User: The target is a CBS domain-containing protein from the Terrabacteria group.

Target sequence: MKVKEIMSKDVACLTPEDSIEKAAQLMKQYNVGSIPVCSNKMINGIVTDRDIALRSVASGQDSAQTKVRNIMTSNPTVGNPEMDVHDAAEIMSREQIRRLPIVENNSLVGIVSLGDISLEPILSDNAQDALKSISEPTGNQM

Starting binder: SERIRFYRELIEMLESQIAQYELQIRMFVAFDGPDSPLTLRMKRFLRDEQRLNREAIRLLEEAIAQ

This is the structural model for those sequences.
């Protein structure tokens, strides 16, 4: 299965000048742990809930108005739409990231998460039947 | 205050992600087993998120106590 088959194509993005408060609000709204930071349809970075939380917790001082460019990961690891989903999951595991921006011809075209890959059997015809089929090993196990 | 509001938003964001991780780990355990590399990475993400959430709750409590 290729990443383009399961990736989200409607990607919410921040600008480098957006605040970490706005970043946290968007993460809550879209129920995601990271958001790409973009300029002119090109990815500049990625900001994570961990980045926001660690700054607030570690410093003991917070500024909800801190700009995402000040905490984001610049030049983030990216994938391509033709990539196999398990190779994408391996990259995300190795790089310790939860979402992988997908770039084609220097443009952000999608995003895929470890959550999307964990739900791959659920993305089939019936999630309940798929879970039941996979959860029932060849022999009974108790 | 602005600090209290921000810490509440942060906690809500973290708790939402924790719930997602718990579901995702159950799926990875079912598909790949409890000790696969992907399952173990997901469990580490969950532990890190839970730790940050506990710290954020502490910051909220301190802010309320002022």
């Amino acid at each position: 299965m290729k990443v383009k088959e399961i990736m989200s194509k409607d990607v919410a993005c921040l600008t480098p000048e957006d605040s970490i408060e706005k970043a946290a609000q968007l993460m809550k709204q879209y129920n995601v742990g990271s958001i790409p930071v973009c300029s002119n349809k090109m990815i500049n970075g990625i900001v994570t809930d961990r980045d926001i939380a660690l700054r607030s917790v570690a410093s003991g001082q917070d500024s909800a108005q801190t700009k995402v460019r000040n905490i984001m990961t610049s030049n983030p690891t990216v994938g391509n739409p033709e990539m196999d989903v398990h190779d994408a999951a391996e990259i995300m595991s190795r790089e310790q990231i939860r979402r992988l921006p997908i770039v084609e011809n220097n443009s952000l075209v999608g995003i895929v998460s470890l959550g999307d890959i964990s739900l791959e059997p659920i993305l089939s015809d019936n999630a309940q039947d798929a879970l039941k089929s996979i959860s029932e090993p060849t022999g009974n196990q108790m | 205050s602005e600090r209290i509001r921000f810490y509440r938003e942060l906690i809500e964001m973290l708790e939402s992600q924790i719930a997602q991780y718990e579901l995702q780990i159950r799926m990875f355990v079912a598909f790949d087993g409890p000790d696969s590399p992907l399952t173990l990475r997901m469990k580490r993400f969950l532990r890190d998120e839970q730790r940050l959430n506990r710290e954020a709750i502490r910051l909220l409590e301190e802010a309320i106590a002022q």

Model: All the structures and effects on binding described here come from computation, not from experiment.

User: What does M13Y do, in the binder's first helix?

Model: Predicted binding is reduced. M13 lies against target A24, M27 and D49, whereas the tyrosine version has no reliable placement. A rigid ring may fit poorly where a flexible methionine sits. The starting binder remains the template, the best design so far, on which the next swap is made.

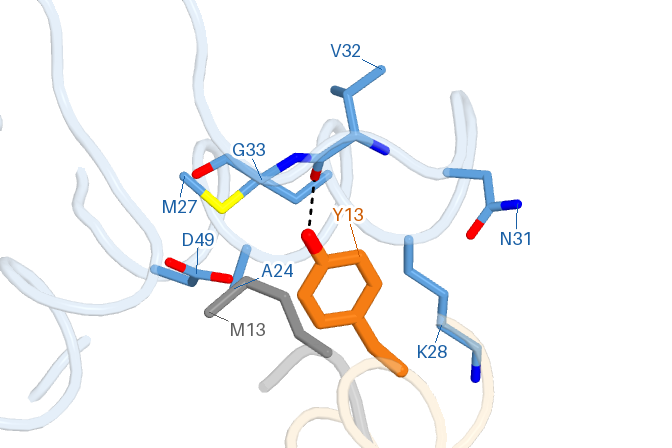
M13Y near target A24, M27 and D49, with the old side chain gray, the new one orange and target residues blue. The close-ups each come from a single predicted structure, whose polar contacts are dashed; the text counts only contacts that most of the models share.

User: What about M13S together with Q17D?

Model: This pair also reduces predicted binding, and the complex is too uncertain to read. In the template, Q17 hydrogen-bonds to target N31 and the backbone of N31 and G33. Aspartate is shorter and lacks glutamine's donor group, while serine offers little of M13's nonpolar surface. Either swap could be responsible, and neither is kept.

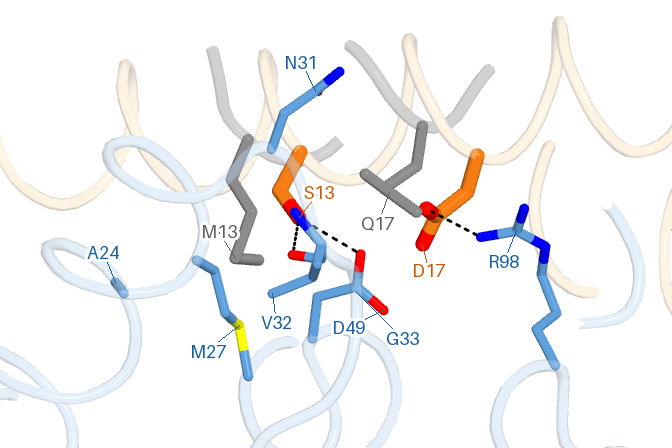
M13S and Q17D, with target A24, M27, N31 and G33.

User: And E12D with F31Y, both in the first helix?

Model: Predicted binding is essentially unchanged. D12 keeps the salt bridge that E12 makes with target K28. Y31 gives up phenylalanine's contact with target L131, and binder R5 loses its salt bridge to target E21, at no apparent net cost. The template stays.

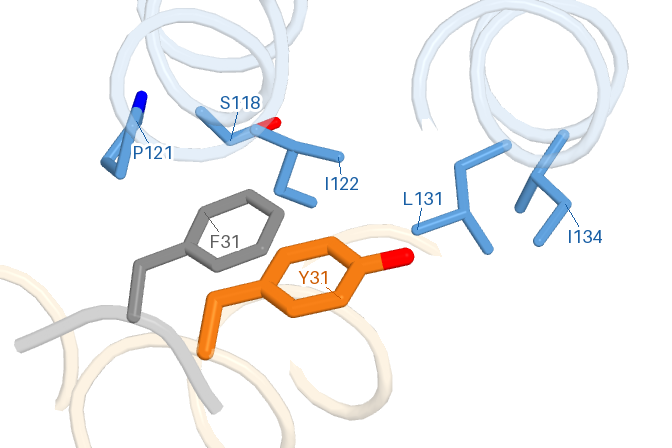
F31Y, with target I122, L131 and I134.

User: How does Q24H fare, further back along that helix?

Model: It leaves predicted binding about the same. Q24 only grazes target G115, and histidine finds no lasting partner, so there is probably little to lose. The swap is not adopted.

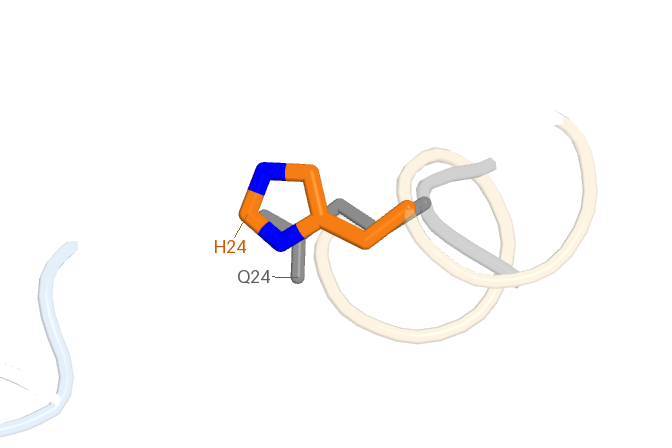
Q24H, with the old binder overlaid on the new pose and no target residue near enough to draw.

User: What happens with F45Y, in the second helix?

Model: Predicted binding is greatly improved. F45 rests on target Q96, I97, R98 and L114. Tyrosine lets go of L114 but stays on the Q96 to R98 loop and now hydrogen-bonds to its backbone. The added hydroxyl likely satisfies backbone groups that phenylalanine can only cover. The binder also shifts, bringing its F6 onto target A24 and its Y7 onto target S56. This design becomes the template.

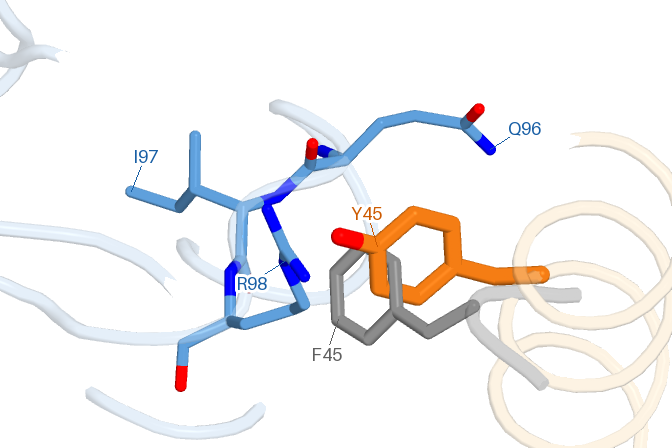
F45Y beside target Q96, I97 and R98, with the old binder overlaid on the new pose.

User: What does L52I do, in the same helix?

Model: It sharply reduces predicted binding. Both side chains lie against target R50, so the local contacts do not explain the drop. Isoleucine branches closer to the backbone and suits a helix less well, which might contribute. Elsewhere, binder M13 comes away from target A24. L52 is retained.

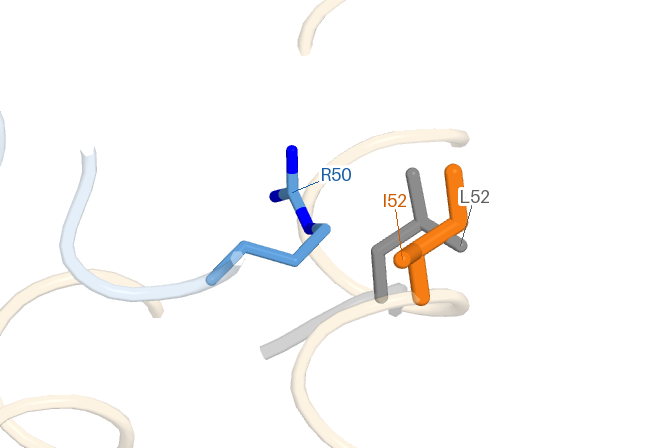
L52I next to target R50.

User: And the second-helix pair L46Y and A56I?

Model: Predicted binding is much reduced. L46 sits on target L114, a contact tyrosine does not keep. A56 only brushes target R50, A53 and L54, while isoleucine presses on R50. The binder moves, and its S16 loses a hydrogen bond to target N31. The extra bulk may displace the helices, though neither swap can be singled out. Both are dropped.

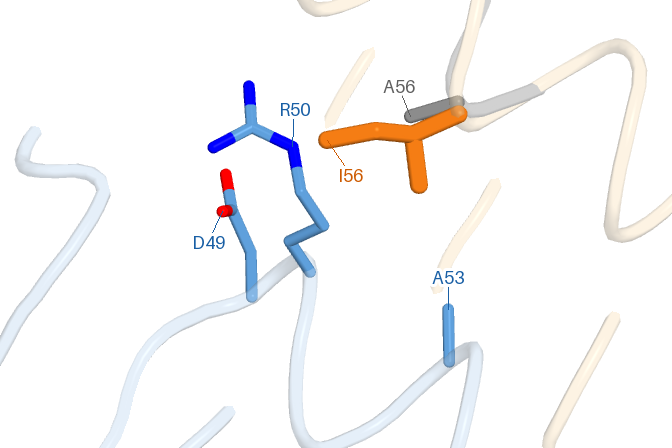
A56I near target D49, R50 and A53, with the old binder overlaid on the new pose.

User: What about Y7W with L60F, one in each helix?

Model: Together they reduce predicted binding steeply, leaving no dependable model of the complex. In the template, Y7 lies on target S56 and hydrogen-bonds to its backbone, while L60 covers target A53 and V57. Larger side chains may crowd this target helix, and tryptophan lacks the hydroxyl. The template stands.

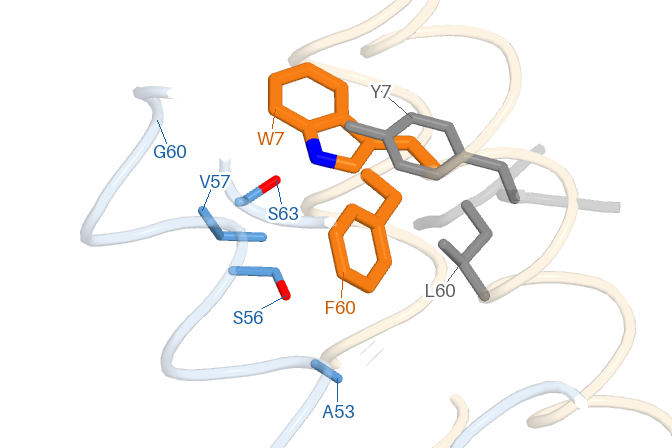
Y7W and L60F, with target A53, S56 and V57.

User: How do Y7F and Y21F fare, removing hydroxyls from the first helix?

Model: There is a large reduction in predicted binding. F7 loses the hydrogen bond to the backbone of target S56 and now hardly reaches that residue. F21 still leans on target R98 but no longer hydrogen-bonds to it, and the binder shifts. The missing hydroxyls plausibly matter, although their shares cannot be separated. Both tyrosines stay.

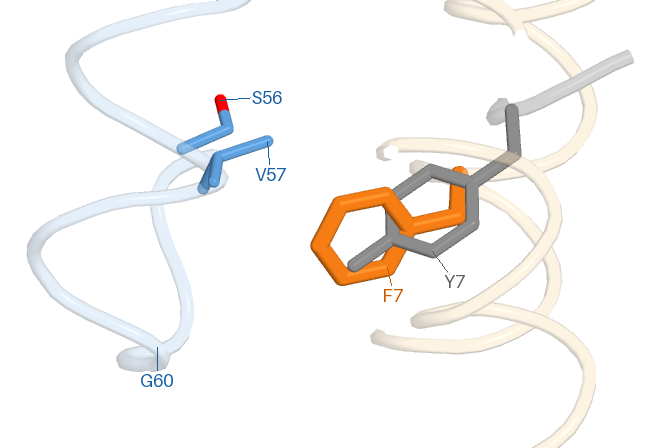
Y7F, with target S56, V57 and G60.

User: What does L14M do, in that helix?

Model: Predicted binding is strongly reduced. L14 sits against target D49, but with methionine the binder has no trustworthy position. Leucine's compact, branched shape may be needed here, though there are no new contacts to check that against. L14 stays.

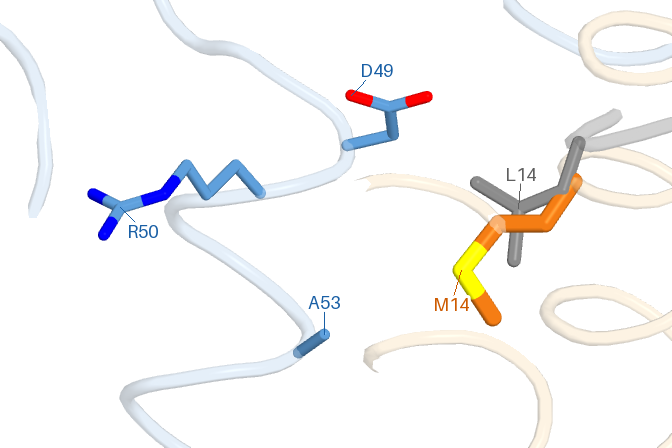
L14M, with target D49, R50 and A53.

User: And F28Y, later in the first helix?

Model: Predicted binding holds about level. The ring moves from target A89 to S118, and its hydroxyl finds no hydrogen bond. Binder Q24 gains contact with target G115, while binder F31 leaves target I117. The gains and losses seem to balance, and the template keeps F28.

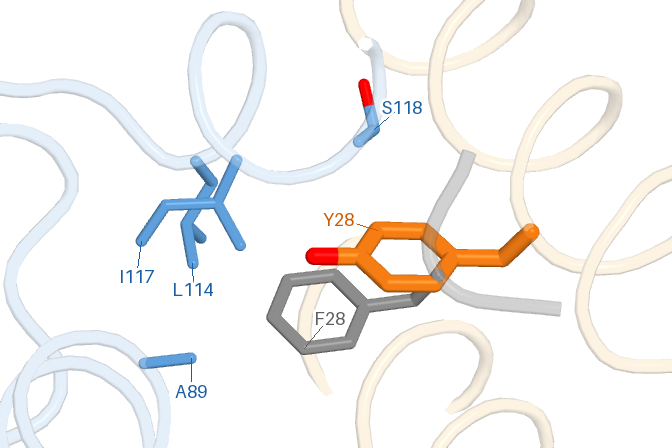
F28Y among target A89, L114, I117 and S118.

User: What happens with E12D alone?

Model: On this template, predicted binding is greatly reduced. E12 is only just within reach of target K28, and aspartate forms a salt bridge with it. However, the binder shifts: its F6 leaves target A24, its Y7 leaves target S56, and its E9 nears the similarly charged target E21. These changes probably outweigh the bridge. The earlier neutral result included F31Y and preceded F45Y, so context seems to matter. E12 remains.

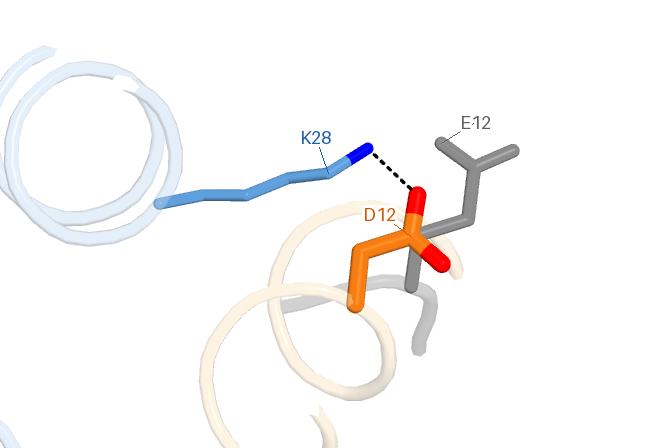
E12D beside target K28, with the old binder overlaid on the new pose.

User: What about F6K and M13K, both in the first helix?

Model: They reduce predicted binding heavily, and no clear binding arrangement emerges. F6 normally covers target E21, A24, I52 and A64, and M13 shares A24. Placing charges on this largely nonpolar patch is probably costly, even with acidic residues nearby. The swaps cannot be judged separately, and both are discarded.

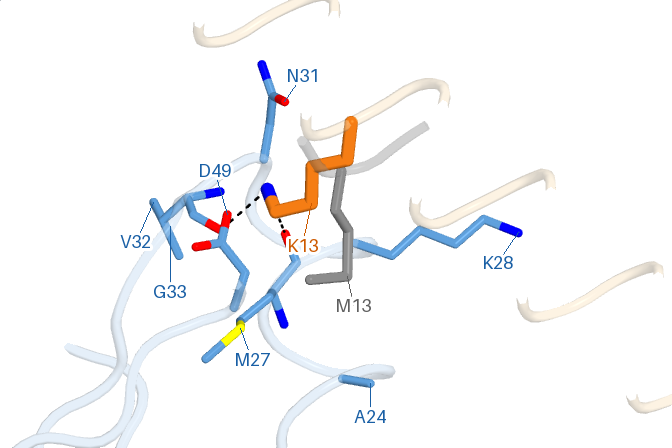
M13K, with target A24, M27, K28 and D49.

User: How does L10M with A30R fare, toward opposite ends of that helix?

Model: Predicted binding is improved. L10 touches target I52, whereas methionine spreads across D49, I52 and A53. A30 has no regular partner, but arginine reaches target I134, presumably using the nonpolar part of its long side chain. Binder F31 also gains target I122. Broader packing may explain the gain, though neither swap is tested alone. Both enter the template.

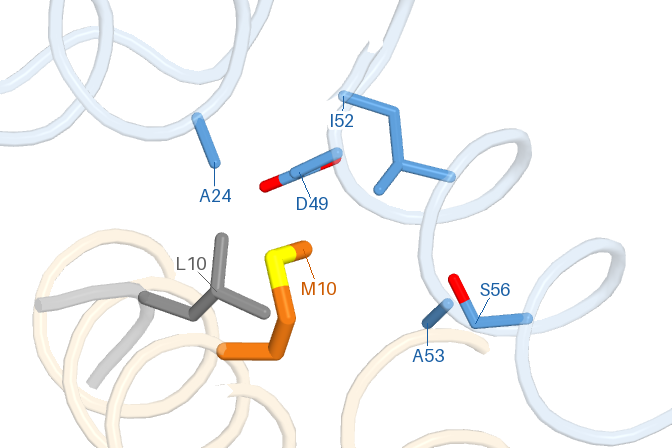
L10M, with target D49, I52 and A53.

User: And Q20F with Y21L, in the middle of the helix?

Model: The pair leaves predicted binding roughly unchanged. F20 trades glutamine's hydrogen bonds to target N31 for packing on target M142. L21 stays against target R98 without tyrosine's hydrogen bond, but binder Q17 now makes one to R98. These replacements may offset the losses. The template is not changed.

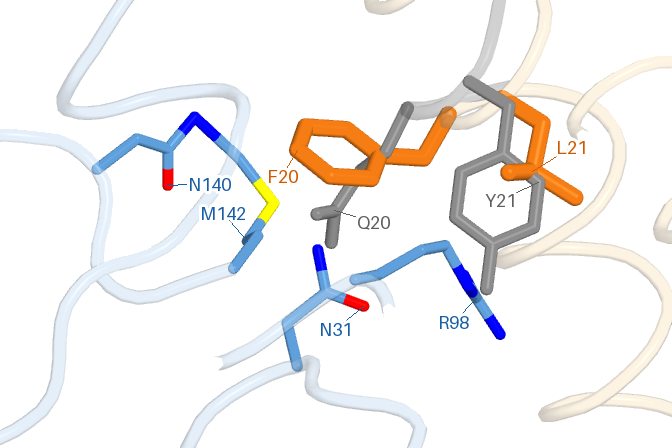
Q20F and Y21L, with target N31, R98 and M142.

User: What does Y21Q do?

Model: This swap reduces predicted binding. Tyrosine both lies against target R98 and hydrogen-bonds to it, while glutamine scarcely meets it. Binder Q17 also loses its hold on the target backbone at N31 and G33. Since leucine keeps the packing and is tolerated alongside Q20F, covering R98 may matter more than being polar. Y21 is kept.

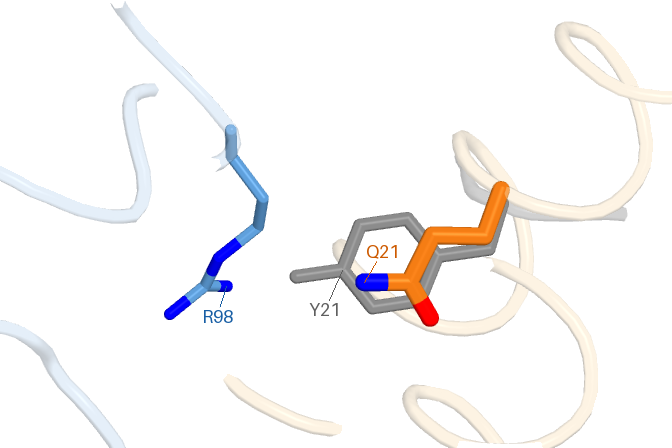
Y21Q next to target R98.

User: And L14F?

Model: Predicted binding is reduced by a wide margin. Phenylalanine adds target A53 to leucine's contact with D49, but the binder shifts, taking its F6 off target A24 and its Y7 off target S56. With methionine also faring badly, the site seems particular about shape. The template keeps L14.

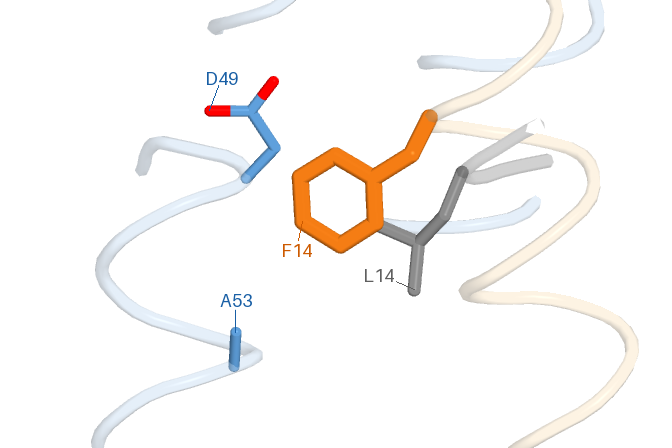
L14F near target D49 and A53, with the old binder overlaid on the new pose.

User: Which design is best overall, and what does this target want from a binder?

Model: The best carries F45Y, L10M and A30R. Its predicted binding is greatly improved over the start, and its interface is modelled with confidence.

Final binder: SERIRFYREMIEMLESQIAQYELQIRMFVRFDGPDSPLTLRMKRYLRDEQRLNREAIRLLEEAIAQ

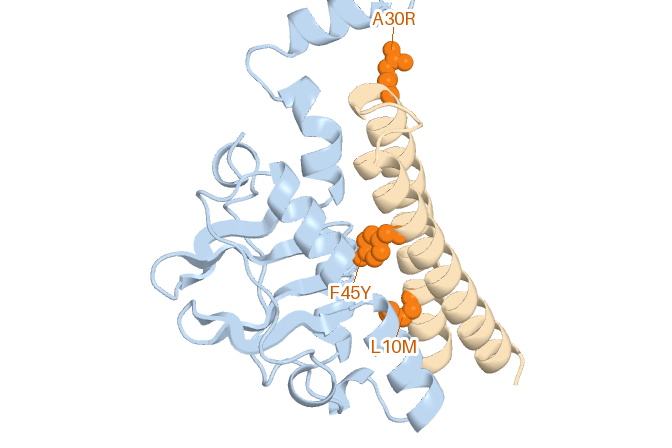
The final complex, with the target pale blue, the binder pale orange and the side chains changed from the start as orange spheres.

The predictions favor nonpolar side chains at binder positions 6, 10, 13 and 14, covering the patch around target A24, M27, D49, I52 and A53. Phenylalanine, methionine, methionine and leucine fill them in the best design. Binder L52 on target R50 is preferred to isoleucine, and L46 and L60 cover target L114 and V57. Binder M27, F28, R30 and F31 extend the packing over target S118, L119, I122 and I134.

They also favor polar groups that reach the target's backbone. The clearest case is tyrosine at binder position 45, against the target's Q96 to R98 loop. Binder Y7 bonds similarly to target S56, and binder Q17 to target N31 and G33, though these two are only changed in pairs. Binder position 21 appears to need a side chain that packs on target R98, while positions 24 and 28 tolerate the swaps tried.

The predictions argue against replacing binder M13 or L14, putting lysines on the nonpolar patch, and adding bulk along the target's R50 to V57 helix. They also disfavor gaining a local contact, as E12D and L14F do, when the binder shifts and loses its hold on target A24 and S56.